A binder for this site on photoactive yellow protein from Myxococcales had to meet two kinds of surface at once: a helical face rich in alanine and serine, whose small side chains offered little to grip, and neighbouring loops bearing long, flexible, positively charged arginine and lysine side chains.

The target sequence was: MRHGILEAESLTEDRLGQLSPEEFDALPFGAIKLDAEGRVLIYNAAESAFSRRKPVSVLGRRFFEEVAPCTNVASFRGRFDTLVERGHGTESFDFQFRFRWGTRNVRIRLMVLGDGSRWVFVTAVLTALIPLGEG

The starting binder, a nanobody, was: QLQLQESGPGLVKPSETLSLTCTVSGGSVSDGDYFWGWIRQPPGKGLEWIGHIFNLRFTNYEPSLENRVTISVDTSKNQFSLKLSSVTAADTAVYYCARVDDDFDEDHRGQGTLVTVSS

Predicted starting complex, target first:
């Protein structure tokens, strides 16, 4: 689905396997693929824009220990590890990333697929601002 | 060498739009490998991230400002800009533009420009 994936929650395993590298970088949400040791295999353009980190600086590095140590907690890594132990599944939850330049609220979707692939999807949670009066 | 220079009015009336331009020399705003951003420092407070643009297409804004802020790029003038609408006294700050190679590296910031919101 080249243009129909607007939310991480609508991304299916079959659709994920059909995405080209260009389509992956066109997604409007962050997408991170991890290997069995938790090292970053894929880090799309939306995630780079969100985190201010480029693929060249994160690929091959350990996600929980090096790239995003704030996720190395029960409320994130614990859920991830449970899915991995089960061998498959998805889970979505709210989380707060802590960056050097500030903190950001996100919606996380974890996916562990039957082929062993491991995914983290990151959607920025929009905090609605009430518009000030306009002339 | 890369240089960033902020320009724009130093005084803005409440409810109007703050508009700043960052002129880039020694580099190109169309270089998609960099994050081009705005930060500010209100009097007596620390630096606050406003937002950035990456790959000429992905914008990321501070959530509390998102409905009031726009960052855009003018590749023909090698500039990028900040518009912050409906300003109040709380928006008084020194504003800096910045280029960020990667979050693990130091920012390249301009000199900063004071914008005062006052009637």
């Amino acid at each position: 689905m080249r243009h129909g994936i607007l939310e991480a929650e609508s991304l299916t395993e079959d659709r994920l396997g059909q995405l080209s590298p260009e389509e992956f970088d066109a997604l409007p949400f962050g997408a991170i693929k991890l290997d069995a040791e938790g090292r970053v295999l894929i880090y799309n353009a939306a995630e780079s824009a969100f985190s201010r980190r480029k693929p060249v600086s994160v690929l091959g590095r350990r996600f929980f220990e090096e790239v995003a140590p704030c996720t190395n907690v029960a409320s994130f890594r614990g859920r991830f590890d449970t899915l991995v132990e089960r061998g498959h599944g998805t889970e979505s939850f709210d989380f707060q990333f802590r960056f050097r330049w500030g903190t950001r609220n996100v919606r996380i979707r974890l996916m562990v697929l039957g082929d062993g692939s491991r995914w983290v999807f990151v959607t920025a949670v929009l905090t609605a601002l009430i518009p000030l009066g306009e002339g | 060498q890369l240089q960033l220079q902020e320009s724009g009015p130093g005084l803005v009336k409440p409810s109007e739009t703050l508009s700043l331009t960052c002129t880039v020399s020694g580099g190109s705003v169309s270089d998609g490998d960099y994050f081009w951003g705005w930060i500010r420092q209100p009097p007596g407070k620390g630096l606050e991230w406003i937002g950035h643009i990456f790959n000429l297409r992905f914008t990321n804004y501070e959530p509390s400002l998102e409905n009031r802020v726009t960052i855009s790029v003018d590749t023909s003038k090698n500039q990028f800009s900040l518009k912050l609408s409906s300003v109040t006294a709380a928006d008084t700050a020194v504003y800096y533009c910045a280029r960020v190679d990667d979050d693990f590296d130091e920012d390249h910031r301009g000199q900063g420009t004071l914008v005062t919101v006052s009637s």

Residues were numbered sequentially along each chain, not by an antibody convention. All structures and effects on binding were computed predictions, and none was measured. Each variant was made from the best design so far, the incumbent, and compared with it.

The first substitution, F54Y, altered a CDR2 phenylalanine that rested on target S48 and A49. In the model, it appeared to enhance binding, and the variant became the incumbent. Tyrosine kept the same partners, while binder D103 lost a hydrogen bond to target W101. The hydroxyl may have suited a partly exposed position, but the contacts did not explain the gain.

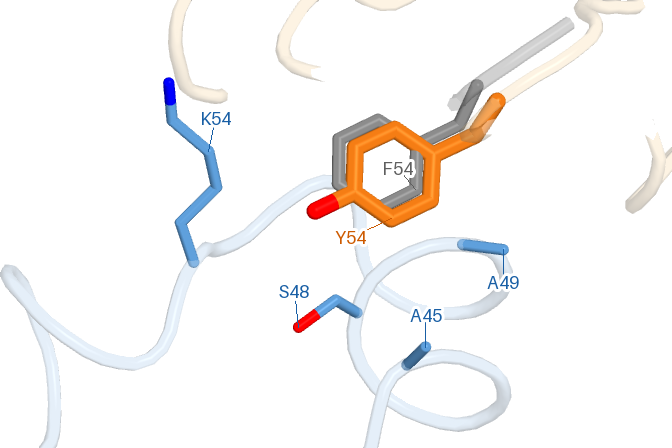
F54Y is shown with the old side chain in gray, the new one in orange, and target A45, S48, A49 and K54 in blue. In every panel, a dashed line is a polar contact in that particular model; the text follows the consensus of the predictions, so the two can differ.

In CDR3, F104D replaced a phenylalanine lying against target R53 and S57. The change was predicted to help binding and was carried forward, making F54Y/F104D the incumbent. The aspartate gave up that packing and only grazed target R61. A negative charge probably suited these basic surroundings better than a hydrophobic ring, since electrostatic attraction does not require close contact.

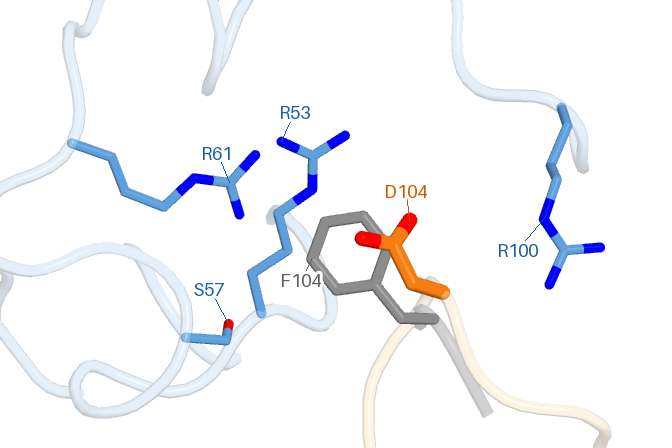
F104D is shown with target R53, S57, R61 and R100.

G32R placed arginine at a CDR1 position where glycine had no persistent contact with the target. It seemed to diminish predicted affinity and was not retained. Arginine found no lasting partner either, although packing was added elsewhere, including binder H52 against target W101. Positive charge near a basic surface, or the loss of glycine's backbone freedom, may have been responsible.

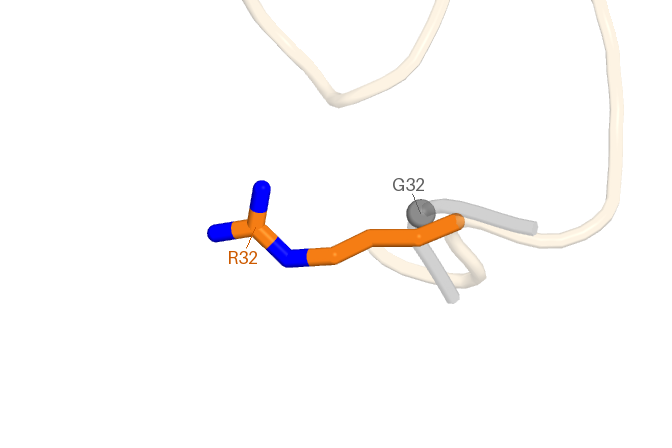
G32R is shown with no target residue near enough to be drawn.

D104S exchanged the CDR3 aspartate at the fringe of target R61 for a small, neutral residue. Swapping in serine was expected to leave the nanobody a weaker binder, so aspartate stayed. Serine made no stable contact. Binder D103 gained a hydrogen bond to target S57 but lost its packing and backbone pairing with target R52, and binder D101 lost its backbone hydrogen bond to target K54. The aspartate may therefore have helped to position the surrounding loop.

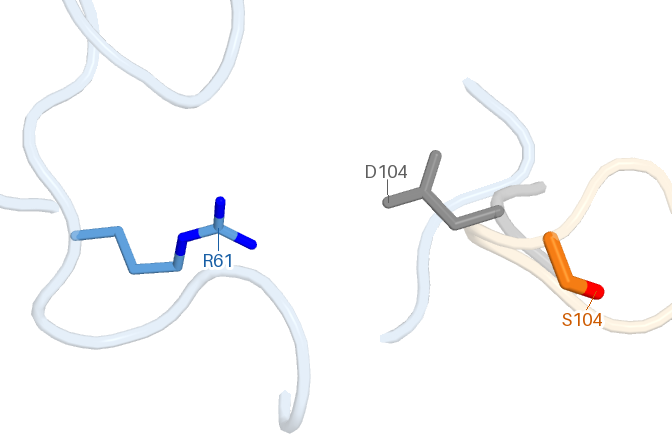
D104S is shown beside target R61.

F35L altered the CDR1 ring that sat against target S48, R52 and K54. The computed verdict was strongly destabilizing for binding, and the variant was set aside. No reliable bound arrangement emerged, so new contacts could not be assigned. A flat ring can lie along the hydrocarbon portions of arginine and lysine, a fit that branched leucine perhaps could not reproduce.

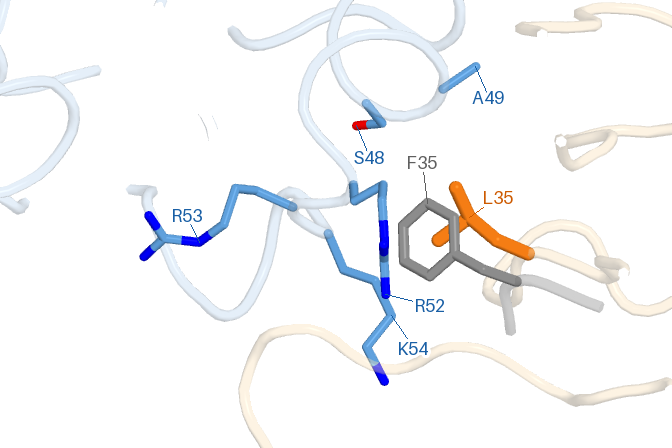
F35L is shown with target S48, A49, R52, R53 and K54.

N60L replaced a CDR2 asparagine that, in the incumbent, hydrogen-bonded to target R104 and the backbone of target A49. As modelled, it appeared to leave binding essentially unaffected, and the incumbent stood. Leucine nestled against target F50, W101 and R104, while binder D103 lost its salt bridge to target R100. The added nonpolar contact plausibly offset the lost polar interactions.

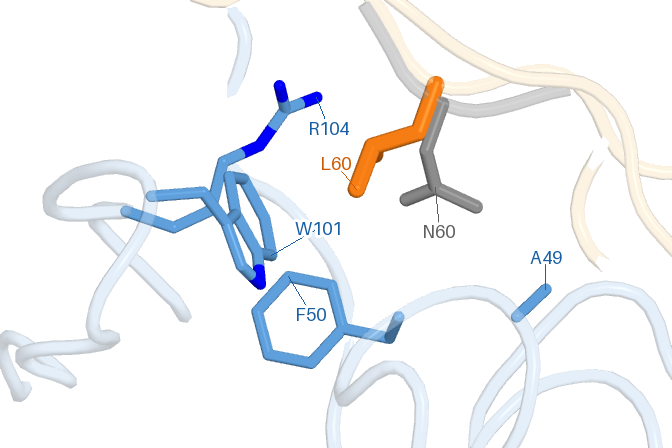
N60L is shown with target A49, F50, W101 and R104.

F35S put a small hydroxyl-bearing side chain in place of the ring contacting target S48, R52 and K54. The change was predicted to hurt binding severely, and phenylalanine was kept. The nanobody could not be placed on the target with confidence. Serine presumably left unfilled the space between the target's helix and its adjoining loop.

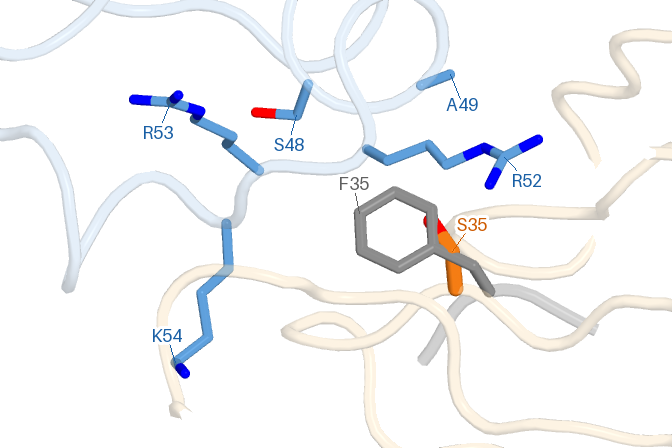
F35S is shown among target S48, A49, R52, R53 and K54.

F58V shortened a CDR2 side chain that covered target A45, A46 and A49. Valine seemed to diminish the computed affinity and was not adopted. Of those alanines it reached only A49, although binder N60 gained a hydrogen bond to the backbone of target F50. Because alanines project so little, the binder probably had to supply the reach needed to bury them.

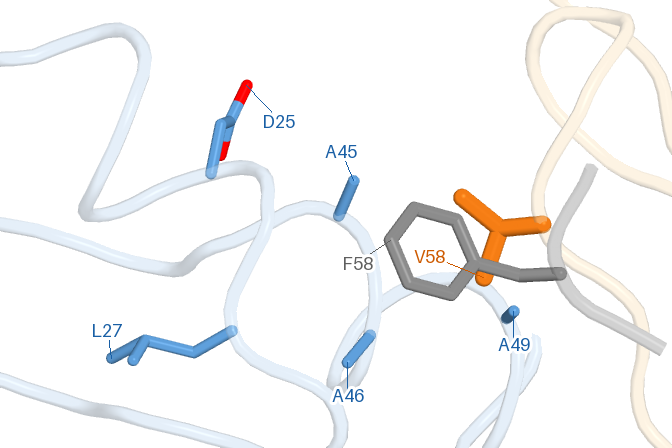
F58V is shown with target D25, L27, A45, A46 and A49.

D33K reversed the charge of a CDR1 residue whose backbone hydrogen-bonded to target K54. With lysine swapped in, the nanobody was predicted to bind more weakly, and aspartate was retained. The backbone bond survived, so the contacts themselves offered no explanation. The likely cost was electrostatic, with a positive side chain now close to the target's lysine.

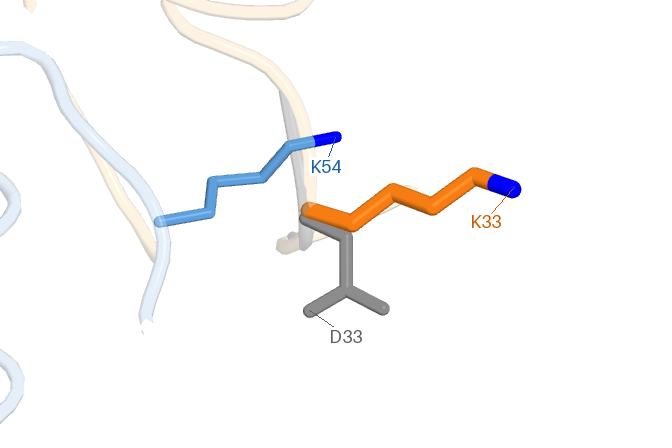
D33K is shown beside target K54.

Y54F removed the hydroxyl from the CDR2 tyrosine, which in the incumbent touched target A45 as well as S48 and A49. The reversion was computed to be destabilizing for binding, and tyrosine remained. Phenylalanine contacted only S48 and A49, and binder R57 lost its hydrogen bond to the backbone of target D25. This suggested that tyrosine helped to seat the neighbouring part of CDR2.

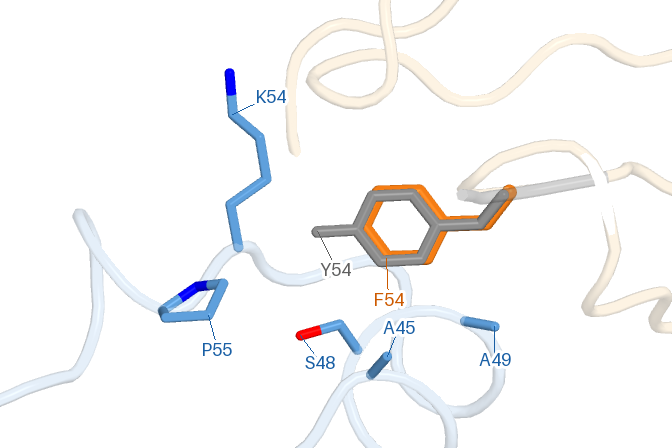
Y54F is shown with target A45, S48, A49, K54 and P55.

V100I enlarged a CDR3 valine that leaned on target R52. Modelled binding appeared about the same, and the substitution was not carried forward. Isoleucine still met R52, while binder D102 gained a salt bridge to that arginine but lost its hydrogen bonds to target K54 and S57. Binder D101 also lost its backbone bond to K54. These gains and losses may have roughly cancelled.

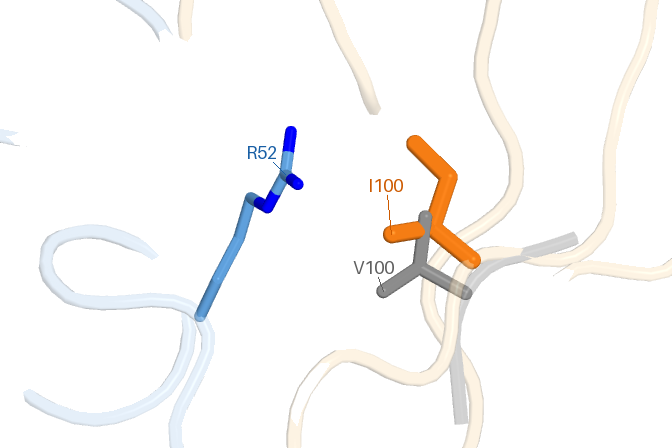
V100I is shown beside target R52.

D104G removed the CDR3 side chain that had lightly brushed target R61. The change hurt predicted binding greatly and was discarded. The glycine backbone formed a hydrogen bond to target R52, and binder N60 gained one to the backbone of target F50, so the new contacts did not account for the decline. Glycine lacked the negative charge, as serine had, and its flexibility may have imposed a further cost on ordering the loop.

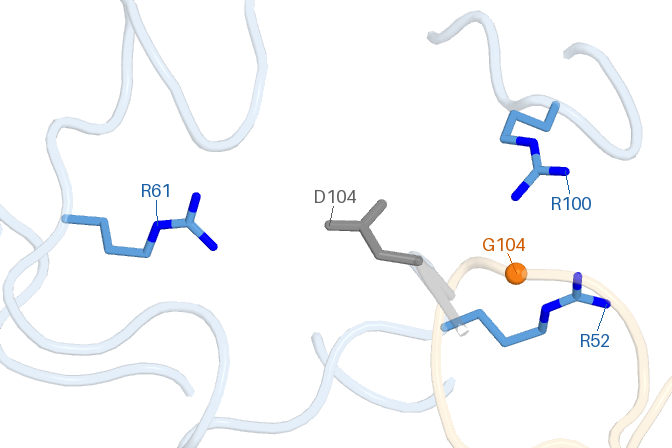
D104G is shown with target R52, R61 and R100.

N60D introduced an acid where the binder's asparagine bonded to target R104 and the A49 backbone. It seemed to lower affinity in the prediction, and asparagine was kept. Aspartate formed a salt bridge with R104 and touched target F50, but the A49 bond disappeared, as did that between binder R57 and target D25. Unlike asparagine, aspartate cannot donate a hydrogen bond, and unlike leucine, it is costly to remove from water; the salt bridge may not have repaid these penalties.

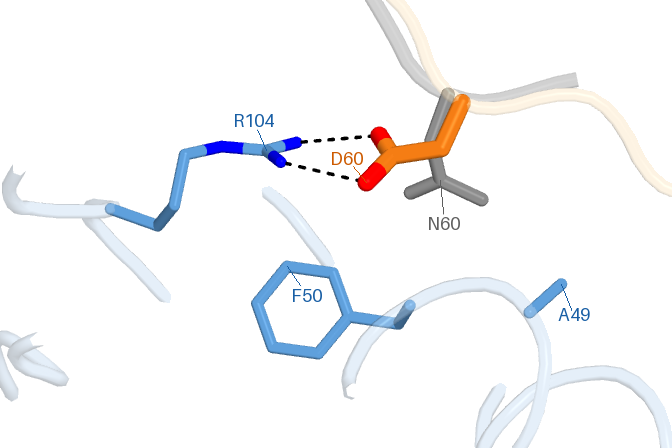
N60D is shown with target A49, F50 and R104.

Y54K exchanged the ring spanning target A45, S48 and A49 for a flexible, cationic chain. The swap was expected to yield a far weaker binder and was rejected. No dependable pose was obtained from which to read contacts. Loss of the broad aromatic surface was a likely cause, possibly compounded by repulsion from the nearby basic loop.

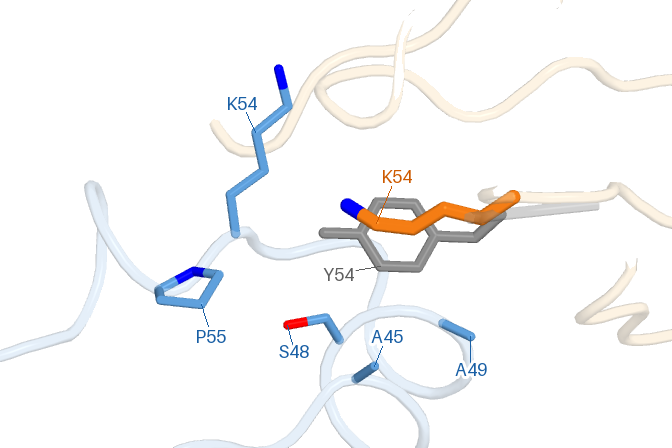
Y54K, superimposed on the incumbent's pose, is shown with target A45, S48, A49, K54 and P55.

F58L substituted leucine for the phenylalanine over target A45, A46 and A49. The computed verdict was approximately neutral for binding, leaving the incumbent in place. Leucine held A45 and A49, while binder Y54 traded its contact with target A45 for one with target K54. Set beside the valine result, this suggested that hydrophobic reach mattered more than aromaticity at binder position 58.

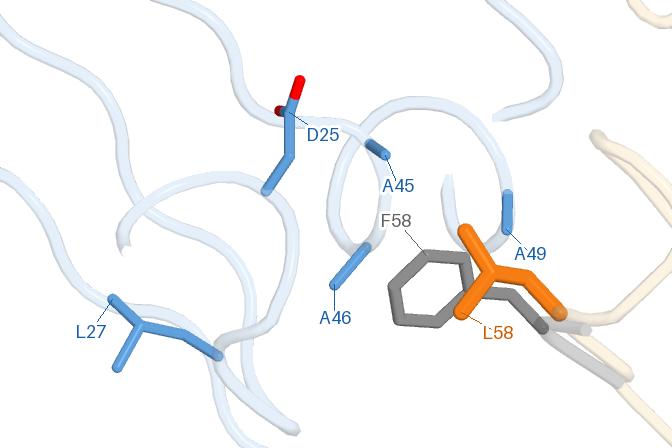
F58L is shown with target D25, L27, A45, A46 and A49.

F35Q introduced a polar amide where the CDR1 phenylalanine met target S48, R52 and K54. In the model, it appeared to impair binding drastically, and it was not kept. The bound geometry was too uncertain to interpret. Since neither leucine, serine nor glutamine could stand in for phenylalanine, the position probably depended on the size and flatness of the ring.

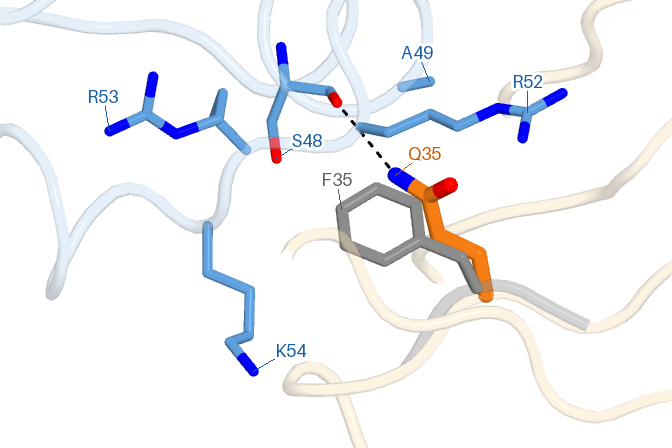
F35Q is shown with target S48, A49, R52, R53 and K54.

Y54M placed a flexible, nonpolar side chain where tyrosine lay across target A45, S48 and A49. The change was predicted to hurt binding substantially, and tyrosine stayed. Methionine touched the same residues, but binder R57 and D101 lost their hydrogen bonds to target D25 and K54, respectively. Binder D103 also lost its packing against target R52 while gaining a salt bridge to target R53. Reaching the same partners was apparently insufficient without a rigid ring to support the wider interface.

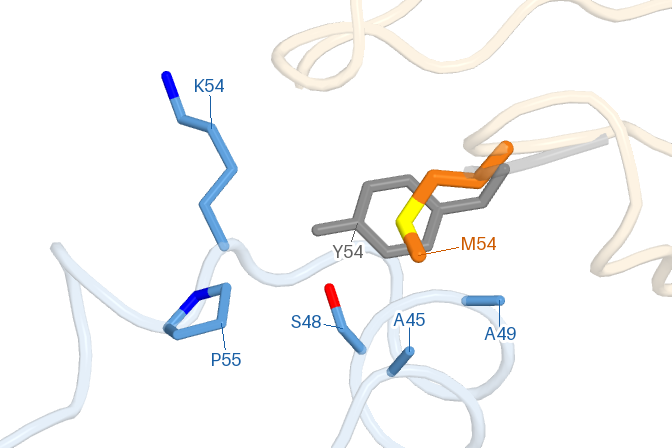
Y54M is shown with target A45, S48, A49, K54 and P55.

Y54L replaced the same tyrosine, over target A45, S48 and A49, with a branched aliphatic residue. It seemed to diminish predicted affinity sharply and was not retained. Leucine reached only S48 and A49, and the hydrogen bonds from binder R57 to target D25 and from binder D101 to target K54 were again lost. The milder penalty for phenylalanine implied that aromatic shape mattered most here, with the hydroxyl adding a further benefit.

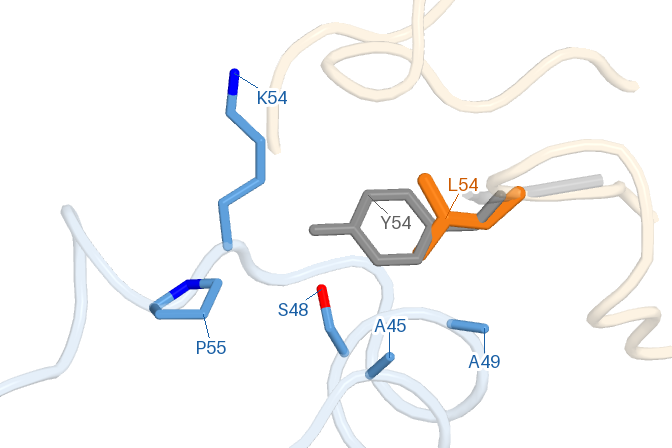
Y54L is shown among target A45, S48, A49, K54 and P55.

The best design overall was F54Y/F104D, which was predicted to bind far better than the starting nanobody, although its interface was modelled with only moderate confidence.

Its sequence was: QLQLQESGPGLVKPSETLSLTCTVSGGSVSDGDYFWGWIRQPPGKGLEWIGHIYNLRFTNYEPSLENRVTISVDTSKNQFSLKLSSVTAADTAVYYCARVDDDDDEDHRGQGTLVTVSS

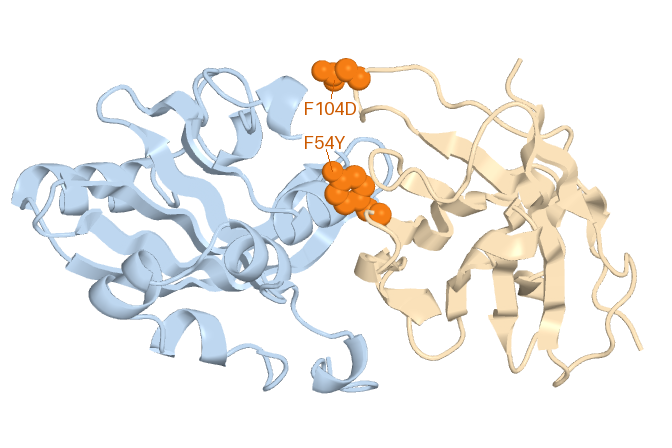
The whole final complex is shown with the target in pale blue, the binder in pale orange, and the side chains introduced by F54Y/F104D as orange spheres.

Taken together, the predictions favored a binder that covered the target's small helical residues with broad side chains and met its basic loops with acidic ones. On the binder, the most demanding packing positions tested were 35, where phenylalanine bridged helix and loop, and 54, where tyrosine was preferred to phenylalanine and greatly preferred to every non-aromatic residue tried. Position 58 called for a hydrophobic side chain with the reach of phenylalanine or leucine. Position 60 accepted asparagine or leucine, and position 100 valine or isoleucine.

In CDR3, binder D101, D102 and D103 supplied the modelled polar network with target R52, K54, S57 and R100, although they were never substituted themselves. Aspartate was favored at binder position 104 despite making little direct contact, and was preferred to lysine at position 33. The predictions argued against removing the rings at 35 and 54, shortening 58 to valine, placing glycine at 104, or adding positive charge at 32, 33 or 54. Nor did they favor acid everywhere: at binder position 60, beside the target's backbone and aromatic residues, the neutral side chains fared better than an aspartate that formed a salt bridge.